The surface covered by this binder is mostly helical, with small nonpolar side chains lying among polar and charged ones. It belongs to a Tsi6 domain-containing protein from Nitrospirillum.

Target sequence: MSDDDDVHEGVIVPDLIRDALARCRRLREQWPDIATFASVHRQLDYLLKVATDPVADRSRLTDIVIGVQAAREVETIDPDLADLLHTINAWANAWAERLATLK

Starting minibinder, 88 residues: MLKKIYKQFRRKISEAVRNDDLEEFEKILDKYIKKFKKAAKEAGTKAAEELANFYISGAKNIEEQFKKYLSGEYAKKAKEDPEFSISN

Predicted structure:
Amino acid sequence: MSDDDDVHEGVIVPDLIRDALARCRRLREQWPDIATFASVHRQLDYLLKVATDPVADRSRLTDIVIGVQAAREVETIDPDLADLLHTINAWANAWAERLATLK
Amino acid sequence: MLKKIYKQFRRKISEAVRNDDLEEFEKILDKYIKKFKKAAKEAGTKAAEELANFYISGAKNIEEQFKKYLSGEYAKKAKEDPEFSISN
Repeated sequence: MSDDDDVHEGVIVPDLIRDALARCRRLREQWPDIATFASVHRQLDYLLKVATDPVADRSRLTDIVIGVQAAREVETIDPDLADLLHTINAWANAWAERLATLK
Repeated sequence: MLKKIYKQFRRKISEAVRNDDLEEFEKILDKYIKKFKKAAKEAGTKAAEELANFYISGAKNIEEQFKKYLSGEYAKKAKEDPEFSISN
């Protein structure tokens, strides 16, 4: 049976993003000079707004790059964060696709 | 089941992405698209089909990001908008 906190029909539980933020914050404390973790953190902040605020600016969803960042730079350091980032990336892509069809 | 397949996909592509190997990435992607479709067919529900399509679309989106990374598009974009940047 699927885990209840999975992305379902393109909807994400905001607590998943908050978990990723907490993990990313710890990585930033440990490696403050690695720009990738700061970049991931800023993107997650944006995505949390999208997930929780009905009037959030959604025009930047197509600019999200956390999928390639997770695969390239996070997987070997924190694979659990990489898994979260990939799940969140899939949700962001699904939302961007829905917006593209609405025009 | 579909979630587990997506985790396997994500871990399988990581080395190809670190090695800048798009050809290997696409080979893995083709394999996992077939796995997602097979798993959805075996489950036999509309919910499983929709979830598989969601993961397939997400996997293709990672390919798009990887191609933009390889082309240098993100390095140029980082100068214009540092919020959404990636190291090269």

At the outset, binder helices 1 and 3 supply most of the contacts, while helix 4 and the final loop add others. All structures here are modelled, and each effect on binding comes from a computed interface score rather than a measurement. Every trial makes substitutions in the current lead, the best binder so far.

Trial 1. What does Tyr69Arg do in helix 3?

Result: It scores level with the starting design, which stays the current lead. Tyr69 lies against target Arg72 and hydrogen-bonds to it. Arginine keeps the packing but loses the bond and brings two positive charges together, at surprisingly little cost.

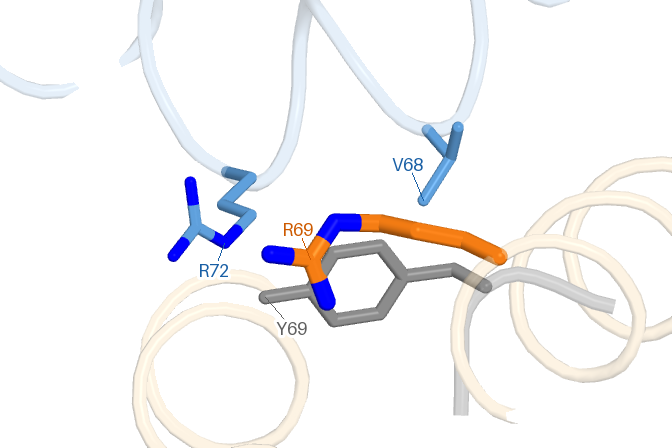
Tyr69Arg, with the old side chain gray, the new one orange, and target Val68 and Arg72 blue. Here and below, any dashes link polar atoms that lie close in one sampled model; the discussion ignores those that don't recur across predictions.

Trial 2. How does Tyr6Phe fare in helix 1?

Result: Predicted binding is essentially unchanged, so tyrosine stays. Tyr6 only grazes target His86 and Ala90. Phenylalanine rests against that histidine, and binder Ser87 meets target Thr36, without evident benefit.

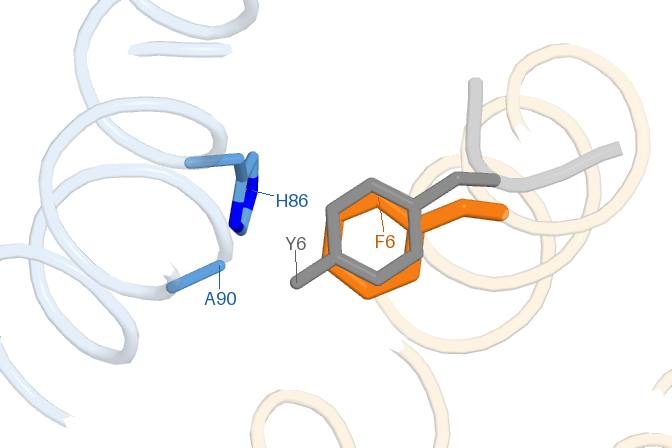
Tyr6Phe beside target His86 and Ala90.

Trial 3. What follows from Gln65Thr in helix 3 with Glu83His in the final loop?

Result: The pair scores below the current lead and is dropped. Gln65 hydrogen-bonds to target Asn89 and to the target backbone at Ile64, Gly67 and Val68. The shorter threonine retains only the packing against target Val65 and Val68. Binder position 83 remains marginal, and binder Arg11 loses its salt bridge to target Asp83. The missing glutamine bonds are a likely cause, though neither substitution is tested alone.

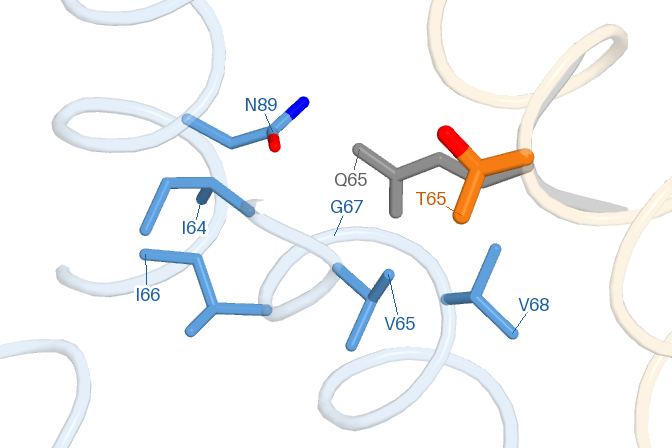
Gln65Thr with target Ile64 through Val68 and Asn89.

Trial 4. What is the effect of Leu51Met in helix 3?

Result: It is computed to be neutral and is not kept. A glancing contact with target Val7 gives way to one with target Asp4, suggesting a peripheral position.

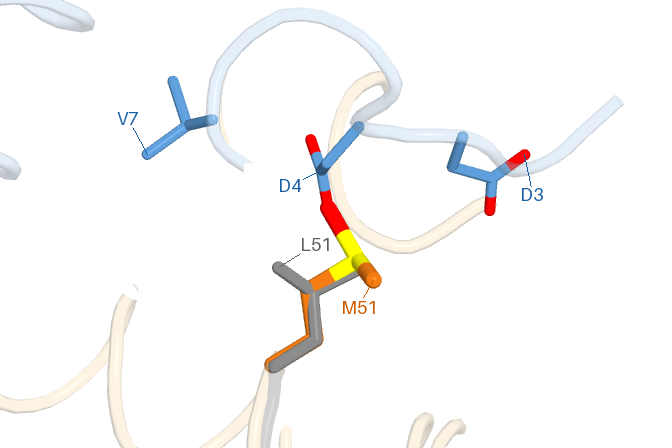
Leu51Met near target Asp3, Asp4 and Val7.

Trial 5. How do Arg10Lys in helix 1 and Asn61Ile in helix 3 fare together?

Result: They are far inferior by the score and are discarded. In the current lead, Arg10 forms a salt bridge with target Asp83, and Asn61 hydrogen-bonds to target Asn89 and Asn93. Isoleucine's side chain cannot make such bonds, but the variant cannot be placed reliably on the target, so the cause is uncertain.

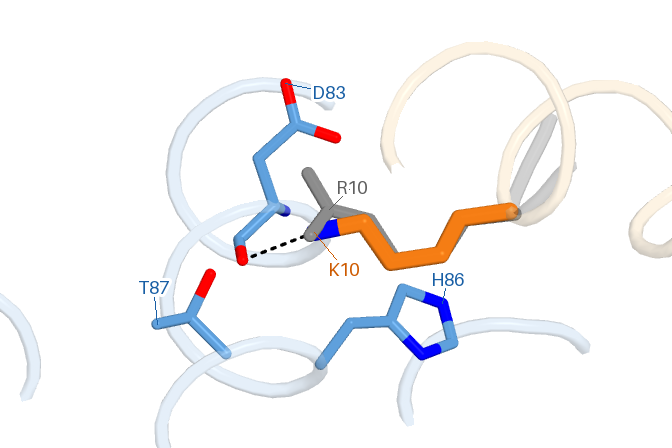
Arg10Lys with target Asp83, His86 and Thr87.

Trial 6. What happens with Gln65Gly and Glu83Lys?

Result: This pair is predicted to weaken binding greatly and is set aside. Glycine gives up the glutamine's hydrogen bonds and merely brushes target Val68, while binder Lys83 finds no lasting partner. As with threonine, losing that polar network is the likelier explanation.

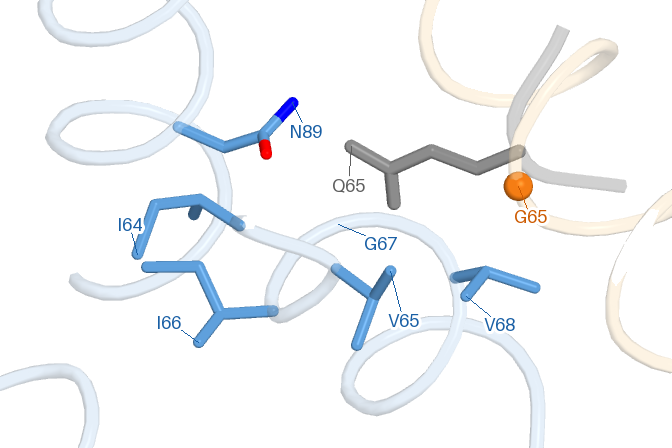
Gln65Gly with target Ile64 through Val68 and Asn89.

Trial 7. What comes of Phe54Tyr in helix 3 with Glu83Gln?

Result: The pair scores above the starting design and becomes the current lead. Tyrosine preserves the ring's packing against target Ala90, Trp91 and Ala94 and adds a hydrogen bond to that tryptophan's backbone. Binder position 83, previously hardly engaged, now hydrogen-bonds to target Ser39 and Arg60 and rests against target Gln43. Either substitution could account for the gain, which comes despite a lost salt bridge between binder Lys77 and target Asp63.

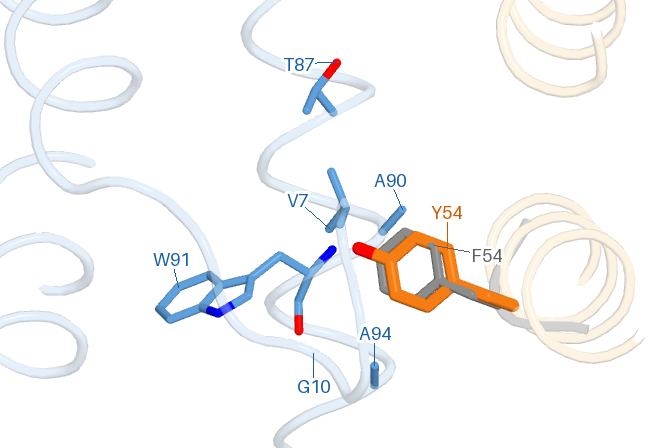
Phe54Tyr among target Val7, Ala90, Trp91 and Ala94.

Trial 8. How does the binder respond to Asn61Pro?

Result: The substitution is computed to be strongly unfavorable, and asparagine stays. Proline still touches target Asn93 but loses the hydrogen bond to target Asn89. Nearby, binder Tyr54 and Ser57 lose hydrogen bonds too, consistent with proline disturbing helix 3.

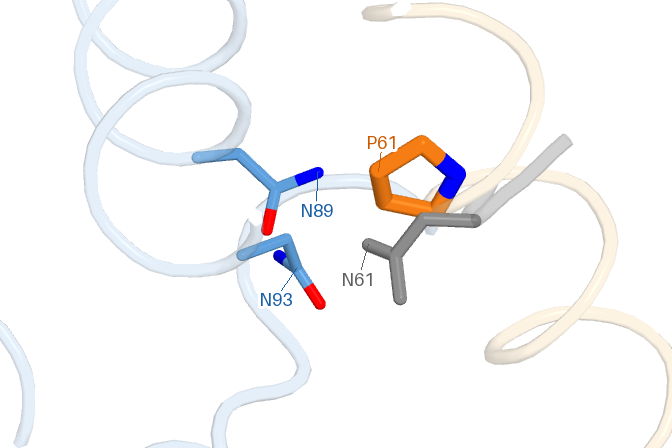
Asn61Pro beside target Asn89 and Asn93.

Trial 9. What does Tyr69Phe do?

Result: It is inferior by the score and is dropped. The ring still lies against target Arg72, but the hydrogen bond is gone, and binder Gln83 and Phe84 also lose contacts. Since arginine lost the same bond without penalty in an earlier lead, that bond alone may not explain the decline.

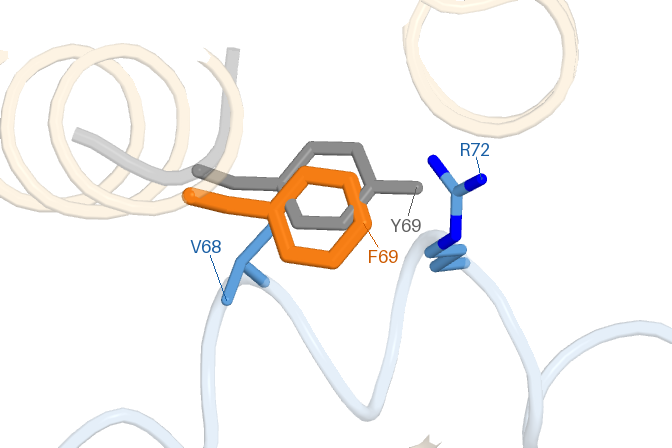
Tyr69Phe with target Val68 and Arg72.

Trial 10. What is the effect of Phe36Leu in helix 2?

Result: It is predicted to strengthen binding and joins the current lead. Neither residue makes a persistent contact with the target, so contacts do not explain the gain. An adjustment within the binder's own fold is one possibility.

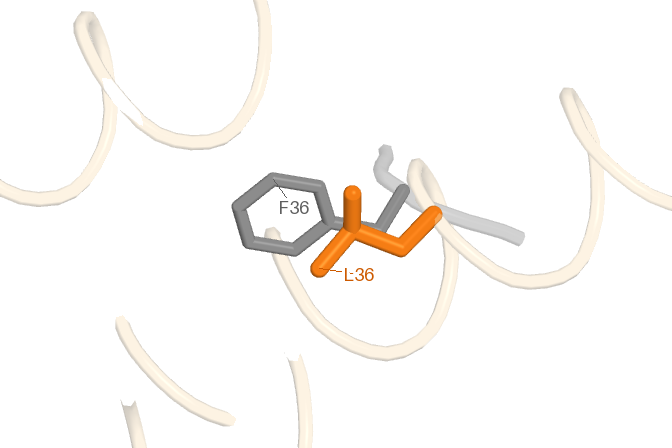
Phe36Leu, with no target residue close enough to draw.

Trial 11. How do Tyr54Asn and Asn61Arg fare together?

Result: They score far below the current lead and are rejected. Asparagine removes the ring that covers target Ala90 and Ala94, while arginine puts a long, charged side chain where a short one bonds to target Asn89. Either could be disruptive, but there is no dependable model of this complex to inspect.

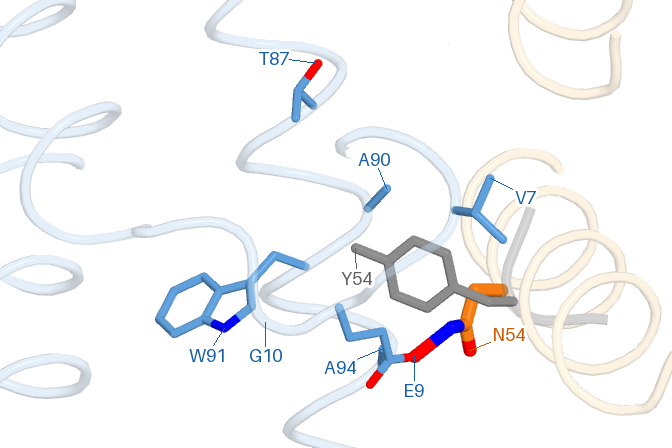
Tyr54Asn with target Val7, Ala90, Trp91 and Ala94.

Trial 12. What follows from Lys3Leu and Tyr6Leu in helix 1?

Result: The score hardly moves, and neither is adopted. Lys3 gives up salt bridges to target Asp4 and Asp6, and neither leucine settles on the target. Those bridges may be dispensable, or offset by gains such as binder Lys77 pairing again with target Asp63.

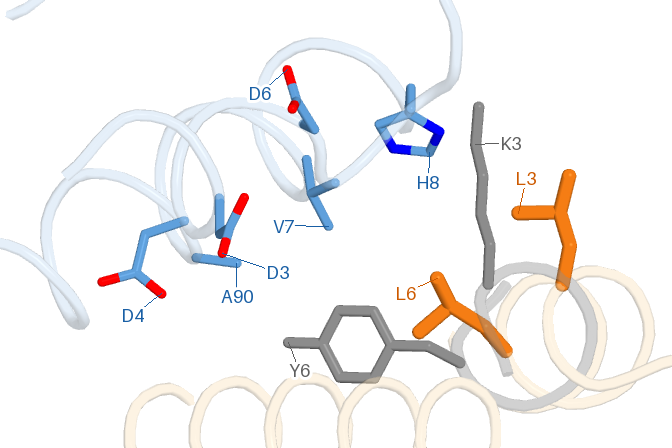
Lys3Leu and Tyr6Leu with target Asp3, Asp4, Asp6 and Ala90.

Trial 13. What happens with Arg10Tyr?

Result: This design is superior by the score and becomes the current lead. Arginine's salt bridge to target Asp83 and hydrogen bond to target Thr87 disappear. Tyrosine instead hydrogen-bonds to that aspartate and lies against both it and target His86. A ring with a polar tip seems to suit this patch, even without a charge.

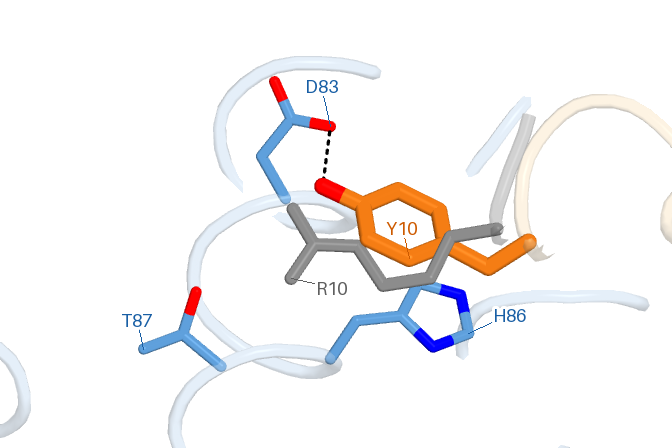
Arg10Tyr with target Asp83, His86 and Thr87.

Trial 14. How does Pro82Phe fare in the final loop?

Result: It scores on a par with the current lead, so proline stays. Proline sits against target Arg42, which the larger phenylalanine only skims. Neighboring binder Gln83 also sheds contacts, with little apparent consequence.

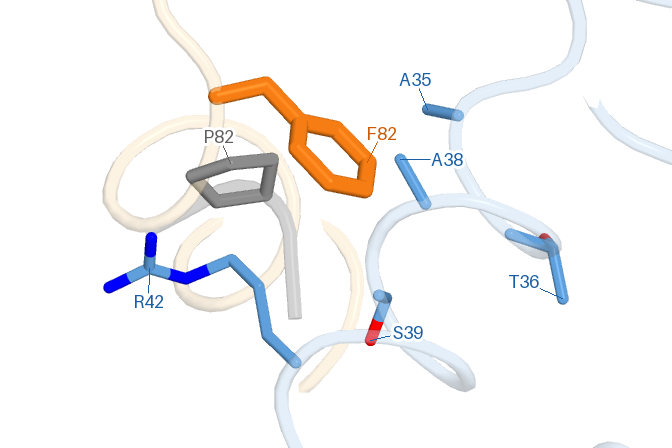
Pro82Phe near target Ser39 and Arg42, with the old binder overlaid on the new pose.

Trial 15. What comes of Asn61Tyr?

Result: Binding is predicted to weaken sharply, and the substitution is discarded. Tyrosine presses against target Asn89 and Asn93, trading the hydrogen bond with the former for one to the backbone of target Leu61. The binder shifts, rearranging helix 1 contacts, which suggests the ring is too bulky here.

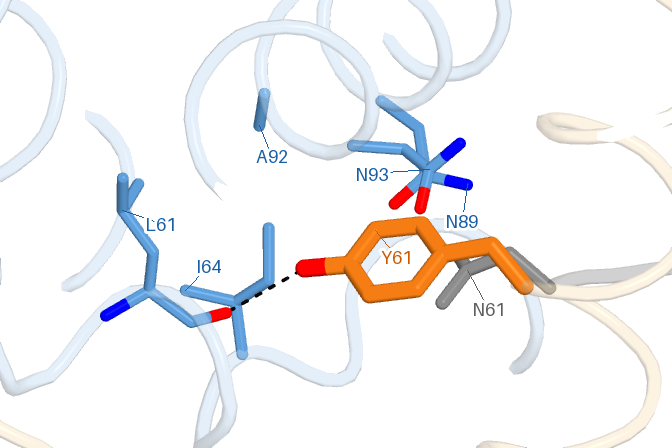
Asn61Tyr among target Leu61, Asn89 and Asn93.

Trial 16. What does Pro82Asn do?

Result: It makes no appreciable difference to the score and is not kept. Contact with target Arg42 vanishes and the binder shifts, while its Lys77 regains the salt bridge to target Asp63. Both replacements suggest that proline's packing is not essential.

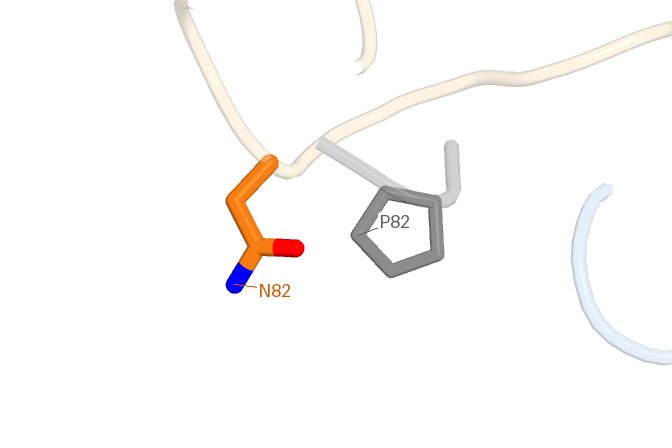
Pro82Asn, with the old binder overlaid on the new pose and no target residue near enough to draw.

The best design overall is the lead from trial 13, carrying Arg10Tyr, Phe36Leu, Phe54Tyr and Glu83Gln. It scores far above the start, and its interface is predicted with confidence.

Final sequence: MLKKIYKQFYRKISEAVRNDDLEEFEKILDKYIKKLKKAAKEAGTKAAEELANYYISGAKNIEEQFKKYLSGEYAKKAKEDPQFSISN

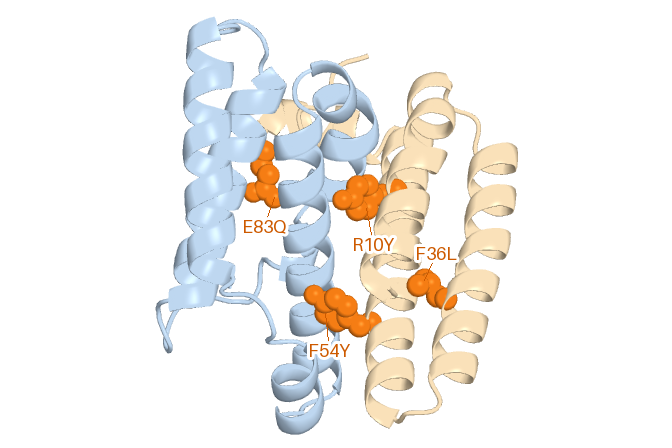
The final complex, with the target pale blue, the binder pale orange and the substituted side chains as orange spheres.

For this target, the predictions favor a helix 3 with well-fitted polar side chains. Binder Asn61 offers a compact hydrogen-bonding group to target Asn89, and binder Gln65 reaches the target backbone at Ile64, Gly67 and Val68. They also favor tyrosine at binder position 10, against target Asp83 and His86, and tyrosine over phenylalanine at position 69, beside target Arg72. Binder Tyr54, over target Ala90, Trp91 and Ala94, and Gln83 in the binder's loop are supported only as a pair. Away from the interface, leucine is preferred to phenylalanine at binder position 36.

The predictions argue against proline or a bulky ring at binder position 61 and, on evidence from paired substitutions, against shortening position 65 or removing the ring at 54. Binder positions 3, 6, 51 and 82 tolerate the substitutions tried but show no computed benefit from them.